Q: The target is a 4Fe-4S ferredoxin from a Candidatus Bathyarchaeota archaeon: MCPRLLSTAVNSKLLRDKHLLLYSKCIEHEHPEILRRFKEGKTALSVCLTEEHINDIGFKLATILLMAKPKEITILTMDGSPHCIQLHFATRQAKRLTNSKTKINHHVIEKGKVYQIEDTTIRTARHLTEIQQMKDRQQQ

The starting binder is a nanobody, numbered sequentially along its chain: QVQLQESGGGLVQAGGSLRLSCAASGSVTSSDLMGWYRQAPGKQREFVAISGRYGTLYAGSVKGRFTISRDNAKNTVYLQMNSLEPEDTAVYYCNVIKGFGEYWGQGTQVTVSA

A model of the two together, with the target as the first chain:
């Protein structure tokens, strides 16, 4: 079992200048083989978004970005989960609010397949009017 | 649904101190994040300090000189700014982060003369 994000000390040698994997905990049971591949070369930290408050997660992420300054963070979640998508939002928000230079990569699992998601897609996912306008243009 | 009112800005000589206050109206709880940002002319708005449920966080440039504090009963956050430098000159913005909602005050000018 990988340690939880909220239980991990910010000054841990496991975090400094490392490539971090932040993943939703349900993946341990739903897609263990995908998780195993993503863990390679990374320091993996789990997040349980049904039990943990998003503002606490956001604060911890901001602290990690400022104090540990990891080289890269990979986010891995289940697509379609309203709890999982919050990890993508919180990480993006923490990076923006701290002006961090850490590289953030977003991935989701849908029907057993992994998709890399662009940062602008994460932003757009909070803006229903933009999504509706995109749909309207496609139907013209 | 959160309105923010900053106060306490002004002109001060280098080495001096100021205390900023920010009162929030509306629904703010102890699990919401309250913080301070600043923007100097021609620069990007930058993080100064944030207060969460279990701790505080400071930008490296202000750590040791600035102290954020919070009165949850009054929905008010403070920024005590000591040992001010001309580089601290900026408009200081209070904010509240509630989930992913970001609420910002109108800003208060702090000017530090040499």
């Amino acid at each position: 079992m990988c340690p939880r994000l909220l239980s991990t000390a910010v000054n841990s040698k496991l975090l400094r200048d490392k490539h971090l994997l932040l993943y939703s905990k349900c993946i341990e049971h739903e897609h263990p083989e995908i998780l195993r591949r993503f863990k390679e070369g990374k320091t993996a930290l789990s997040v349980c978004l049904t039990e943990e408050h998003i503002n606490d997660i956001g604060f911890k992420l901001a602290t990690i970005l400022l104090m540990a300054k990891p080289k890269e963070i990979t986010i891995l979640t289940m697509d379609g989960s309203p709890h999982c998508i919050q990890l993508h939002f919180a990480t993006r928000q923490a990076k923006r609010l701290t002006n961090s230079k850490t590289k953030i990569n977003h991935h989701v699992i849908e029907k057993g397949k992994v998709y890399q998601i662009e940062d602008t897609t994460i932003r757009t996912a909070r803006h229903l009017t933009e999504i509706q306008q995109m749909k309207d243009r496609q139907q013209q | 649904q959160v309105q923010l009112q900053e106060s306490g800005g002004g002109l001060v000589q280098a080495g001096g101190s100021l205390r900023l206050s920010c009162a929030a109206s509306g629904s703010v709880t102890s699990s919401d994040l309250m913080g301070w940002y600043r923007q100097a002319p021609g620069k990007q708005r930058e993080f100064v300090a944030i207060s969460g449920r279990y701790g505080t966080l400071y930008a490296g440039s202000v750590k040791g000189r600035f102290t954020i504090s919070r009165d949850n009963a009054k929905n008010t956050v403070y920024l005590q700014m000591n040992s001010l430098e001309p580089e601290d000159t900026a408009v200081y913005y209070c904010n509240v982060i509630k989930g992913f909602g970001e609420y910002w005050g109108q800003g208060t000018q702090v000017t530090v003369s040499a």

A: All structures and binding effects here come from computer predictions, not measurements.

Q: In the binder's CDR3, E102 forms a hydrogen bond with target Q93 and a salt bridge with target R96. Which way does affinity move with E102D?

A: Sharply downward, in the prediction. The variant has no reliable placement on the target. Aspartate keeps the charge but is one carbon shorter, so it may fail to reach those partners.

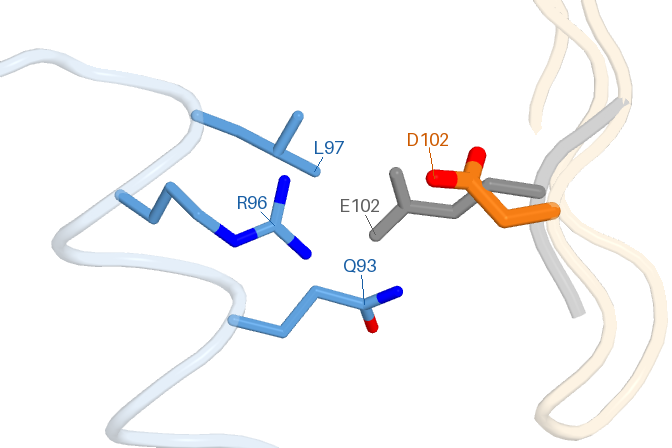
E102D overlaid on the starting pose near target Q93, R96 and L97, with the old side chain gray, the new one orange and target residues blue. These views use one predicted model apiece and draw its polar contacts as dashes; the discussion ignores those that don't recur across predictions.

Q: The backbone of G99, also in CDR3, hydrogen-bonds to target N55. Does G99S reduce binding?

A: Yes, predicted binding falls steeply, and the binder's position becomes uncertain. The loop may need glycine's flexibility, or lack room for a side chain here.

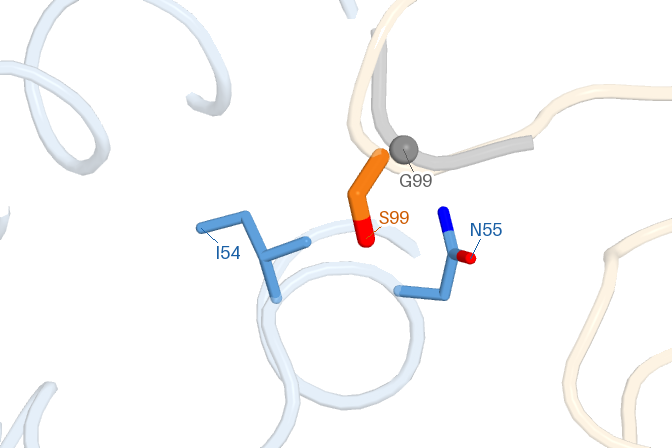
G99S overlaid on the starting pose, beside target I54 and N55.

Q: Binder I97, in the same loop, only grazes target N55, Q93 and L97. Tell me whether I97T improves affinity.

A: No, predicted affinity drops, and no new contacts can be assigned with confidence. Threonine is smaller and more polar, so isoleucine's hydrophobic bulk may matter more than its light contacts suggest.

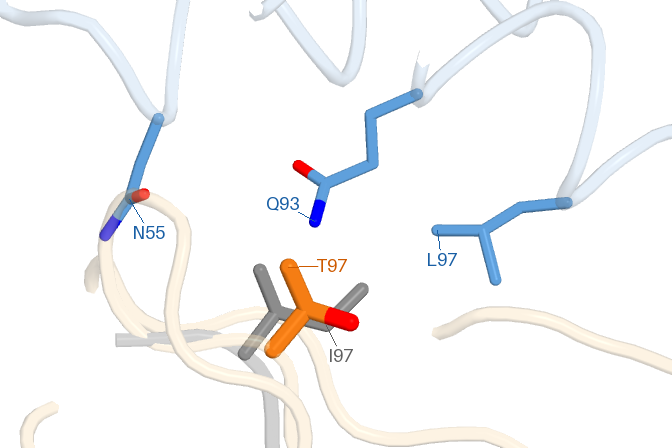
I97T with target N55, Q93 and L97.

Q: In CDR2, I50 rests against target F59, which binder T56 just brushes. Assess whether I50Y+T56V damages binding.

A: It does; modelled binding suffers, and the complex is poorly defined. Tyrosine could be too large beside target F59, though this step cannot separate the two mutations.

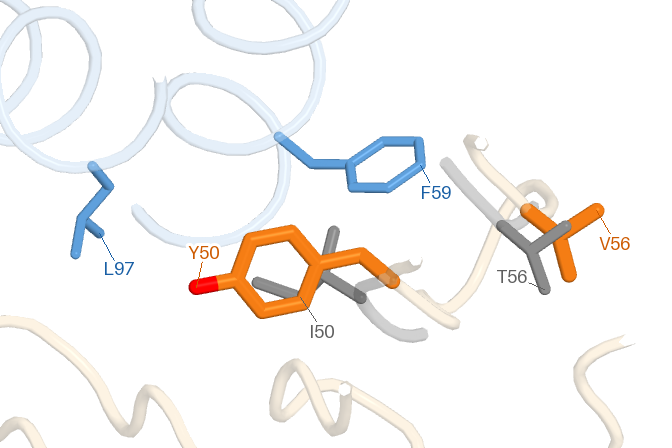
I50Y+T56V with target F59 and L97.

Q: Also in CDR2, Y54 lies against target D56, and L57 against target F59, A62, T63 and L66. Suppose Y54R+L57W were introduced. What would happen to binding?

A: It would be expected to weaken greatly. No dependable arrangement emerges. Tryptophan may overfill the helical surface that leucine fits, but the arginine could also be responsible.

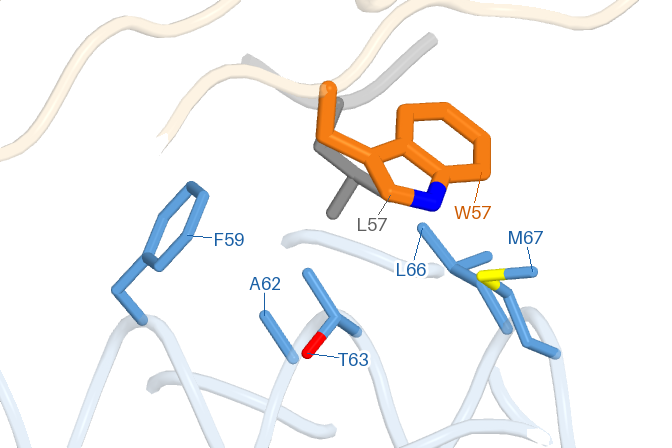
L57W with target F59, A62, T63, L66 and M67.

Q: Back at binder G99, with its backbone bond to target N55, which way does affinity move with G99Y?

A: Far downward, as computed, with no trustworthy geometry. Both small serine and large tyrosine do badly, which suggests a need for glycine itself.

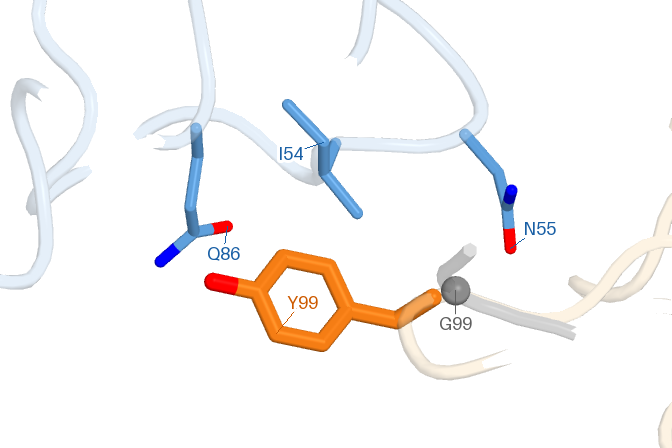
G99Y overlaid on the starting pose, near target I54, N55 and Q86.

Q: Does I97Y, replacing the isoleucine that skims target N55, Q93 and L97, reduce binding?

A: Yes, it greatly reduces predicted binding, and the contacts are unresolved. Extra bulk is no remedy here, perhaps because a rigid ring crowds the loop or the target.

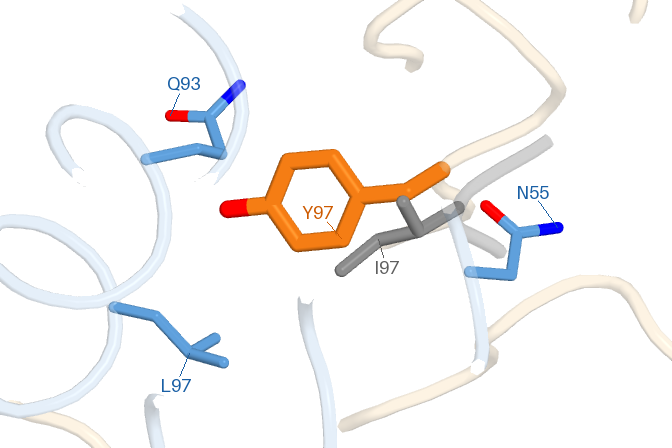
I97Y with target N55, Q93 and L97.

Q: Binder Y54 leans on target D56, while binder G55 has slight contact with target F59. Does Y54F+G55A improve affinity?

A: No, computed affinity drops heavily, and the binder cannot be placed reliably. Alanine might strain the CDR2 turn, though its effect cannot be separated from the loss of tyrosine's hydroxyl. The starting design remains the template, the sequence each step builds on.

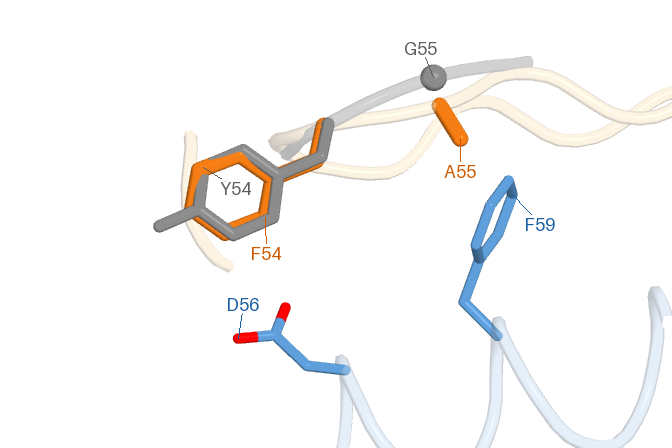
Y54F+G55A overlaid on the starting pose, beside target D56 and F59.

Q: F100 in CDR3 nestles among target I54, Q86, F89 and A90, with a backbone hydrogen bond to target R126. Assess whether F100L damages binding.

A: It doesn't; predicted binding improves greatly, and F100L enters the template. Leucine keeps those contacts and adds a backbone hydrogen bond to target Q93. Binder E102 now also presses against target Q93, and binder W104 against target L97. A smaller, still hydrophobic side chain probably lets the loop settle more snugly.

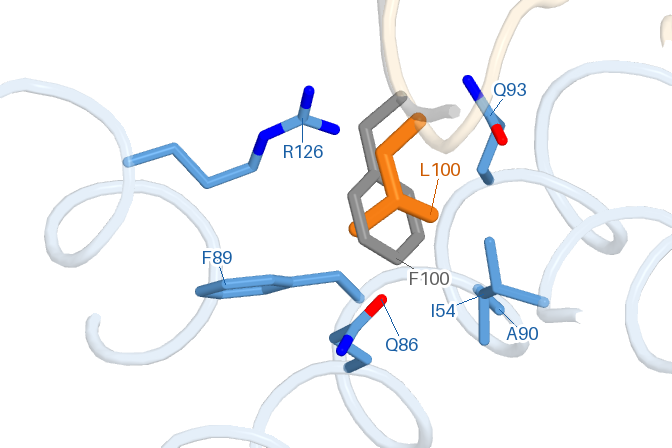
F100L with target I54, Q86, F89, A90, Q93 and R126.

Q: Suppose I50L were introduced into this template, where isoleucine meets target F59. What would happen to binding?

A: It is predicted to improve, and I50L is carried forward. Leucine meets the same target residue, so the contacts do not explain the gain. Moving the side chain's branch point may give a better fit to the ring.

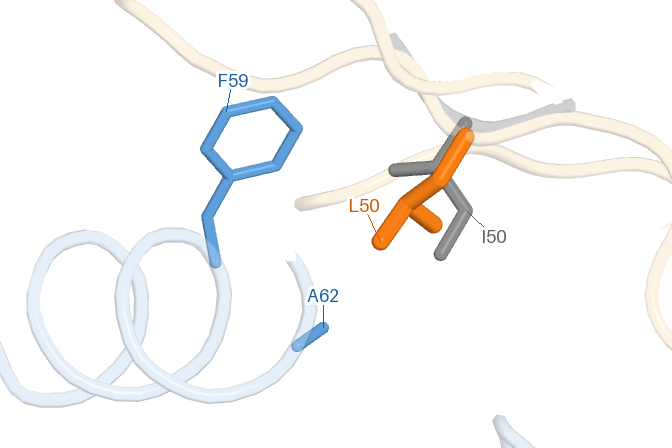
I50L with target F59 and A62.

Q: Binder T56 makes only glancing contact with target F59. Which way does affinity move with T56V alone?

A: Nowhere much; predicted affinity stays put, and the template keeps threonine. Valine's contact is just as faint. This points to I50Y as the likelier cause of the loss with I50Y+T56V, although the template has since changed.

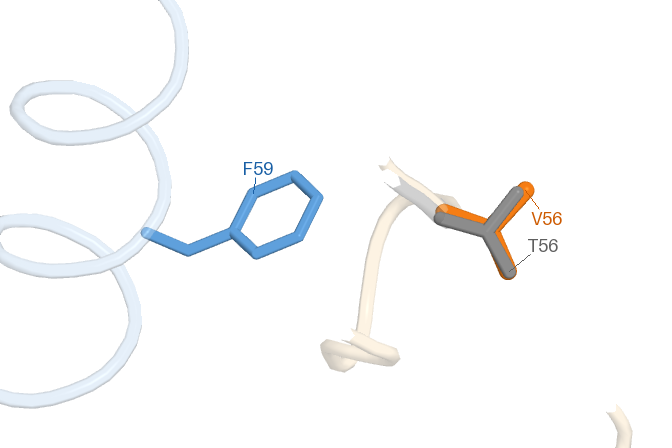
T56V with target F59.

Q: Binder I97 still lightly touches target N55, Q93 and L97. Does I97A reduce binding?

A: Yes, modelled binding falls a long way, leaving no credible docking position. Together with threonine and tyrosine, alanine suggests that this site needs a medium-sized hydrophobic side chain, possibly to support CDR3.

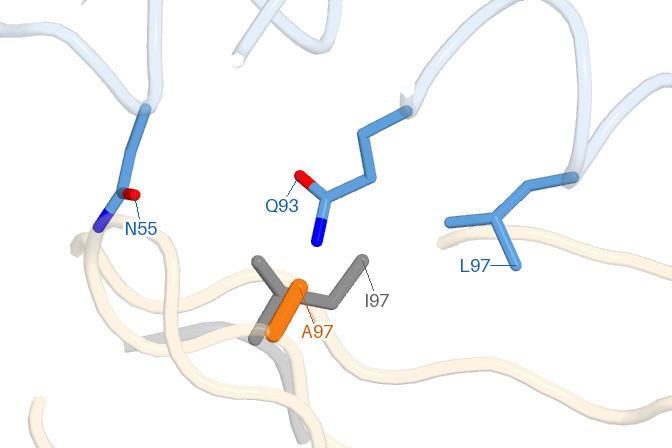
I97A with target N55, Q93 and L97.

Q: S31 in CDR1 touches and hydrogen-bonds to target H53, and binder Y54 rests on target D56. Tell me whether S31Y+Y54L improves affinity.

A: Yes, predicted affinity improves, and both mutations join the template. Y31 gives up the hydrogen bond but lies across target H53 and D56, while L54 touches target D56 and F59. Elsewhere, framework R45 gains a backbone hydrogen bond to target N99, and binder I97 takes over from E102 in packing against target Q93. Broader surface contact may explain the gain, but neither mutation can be credited alone.

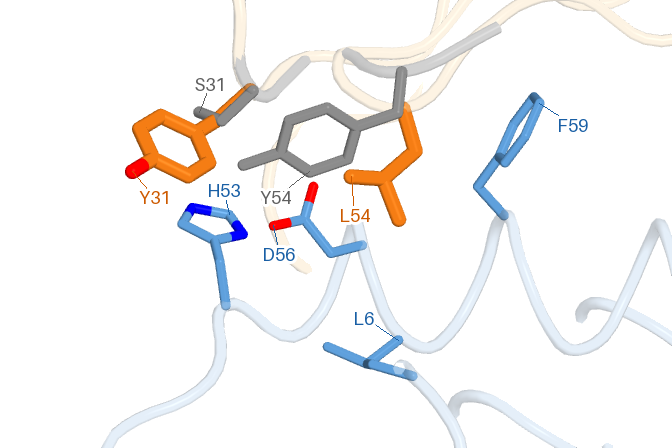
S31Y+Y54L with target L6, H53, D56 and F59.

Q: Binder I97 now sits against target Q93. Binder L100 contacts target I54, Q86, F89 and A90, with backbone bonds to Q93 and R126. Assess whether I97S+L100H damages binding.

A: It does; computed binding suffers badly. S97 trades its packing for a backbone hydrogen bond to target N55, and H100 keeps only target Q86 and F89, losing both backbone bonds. Binder G99 loses its bond to target N55, and binder W104 its contact with target L97. Making both positions more polar probably unseats CDR3.

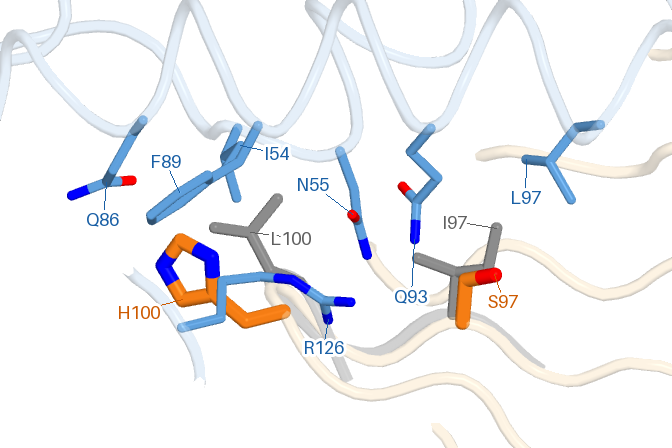
I97S+L100H with target I54, N55, Q86, F89, Q93, L97 and R126.

Q: R53 in CDR2 forms a salt bridge with target D56, and binder I97 abuts target Q93. Suppose R53Y+I97E were introduced. What would happen to binding?

A: It would be expected to weaken severely, and the resulting interface is uncertain. The pair removes the charge that complements target D56 and puts an acid at a position that seems to prefer a hydrophobic residue. Either could be costly.

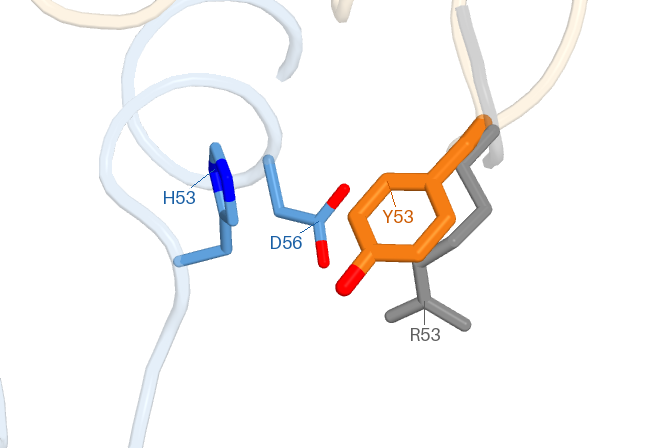
R53Y overlaid on the template's pose, near target H53 and D56.

Q: Binder L50 lies against target F59, and binder R53 pairs with target D56. Which way does affinity move with L50M+R53N?

A: Steeply downward, by prediction, so the template stands. No well-defined complex results. Neutral asparagine cannot preserve the salt bridge, and flexible methionine may fit the ring less well, but their shares are unknown.

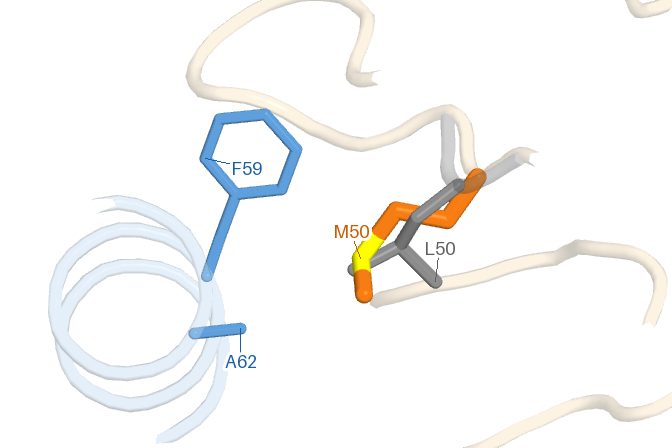
L50M overlaid on the template's pose, near target F59 and A62.

Q: Which design is best overall?

A: The one carrying S31Y+I50L+Y54L+F100L, which has a confidently modelled interface and is predicted to bind far better than the start: QVQLQESGGGLVQAGGSLRLSCAASGSVTSYDLMGWYRQAPGKQREFVALSGRLGTLYAGSVKGRFTISRDNAKNTVYLQMNSLEPEDTAVYYCNVIKGLGEYWGQGTQVTVSA

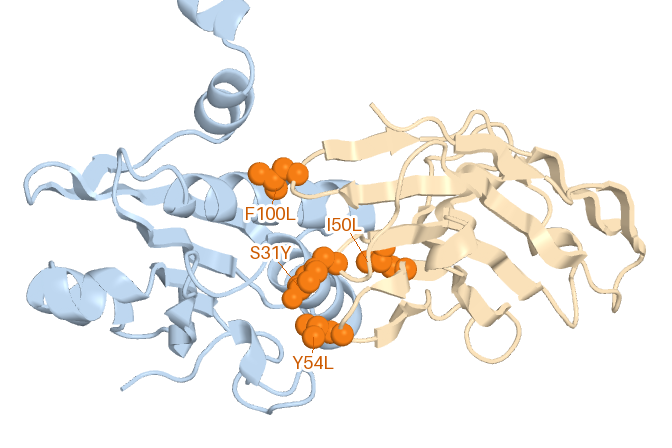
The whole final complex, with the target pale blue, the binder pale orange and the side chains that differ from the start as orange spheres.

Q: What does this target want from a binder?

A: The predictions favor well-fitted hydrophobic side chains against its helices, supported by a few polar links. In CDR3, that means leucine at 100 among target I54, Q86, F89 and A90, isoleucine at 97, glycine at 99 beside target N55, and glutamate at 102 to reach target Q93 and R96.

Around target F59, they favor leucines at binder 50, 54 and 57. Nearby, binder Y31 covers target H53 and D56, and binder R53 supplies a positive charge for D56. The evidence for 31, 53, 54 and 57 comes only from paired mutations. Binder L33 and framework Y37, R45, F47 and W104 also meet the target, though their alternatives are untested.

The predictions argue against shortening binder E102, giving G99 a side chain, or making I97 small, polar or aromatic. Less certainly, they disfavor histidine at 100, large rings at 50 or 57, and removing the charge at 53.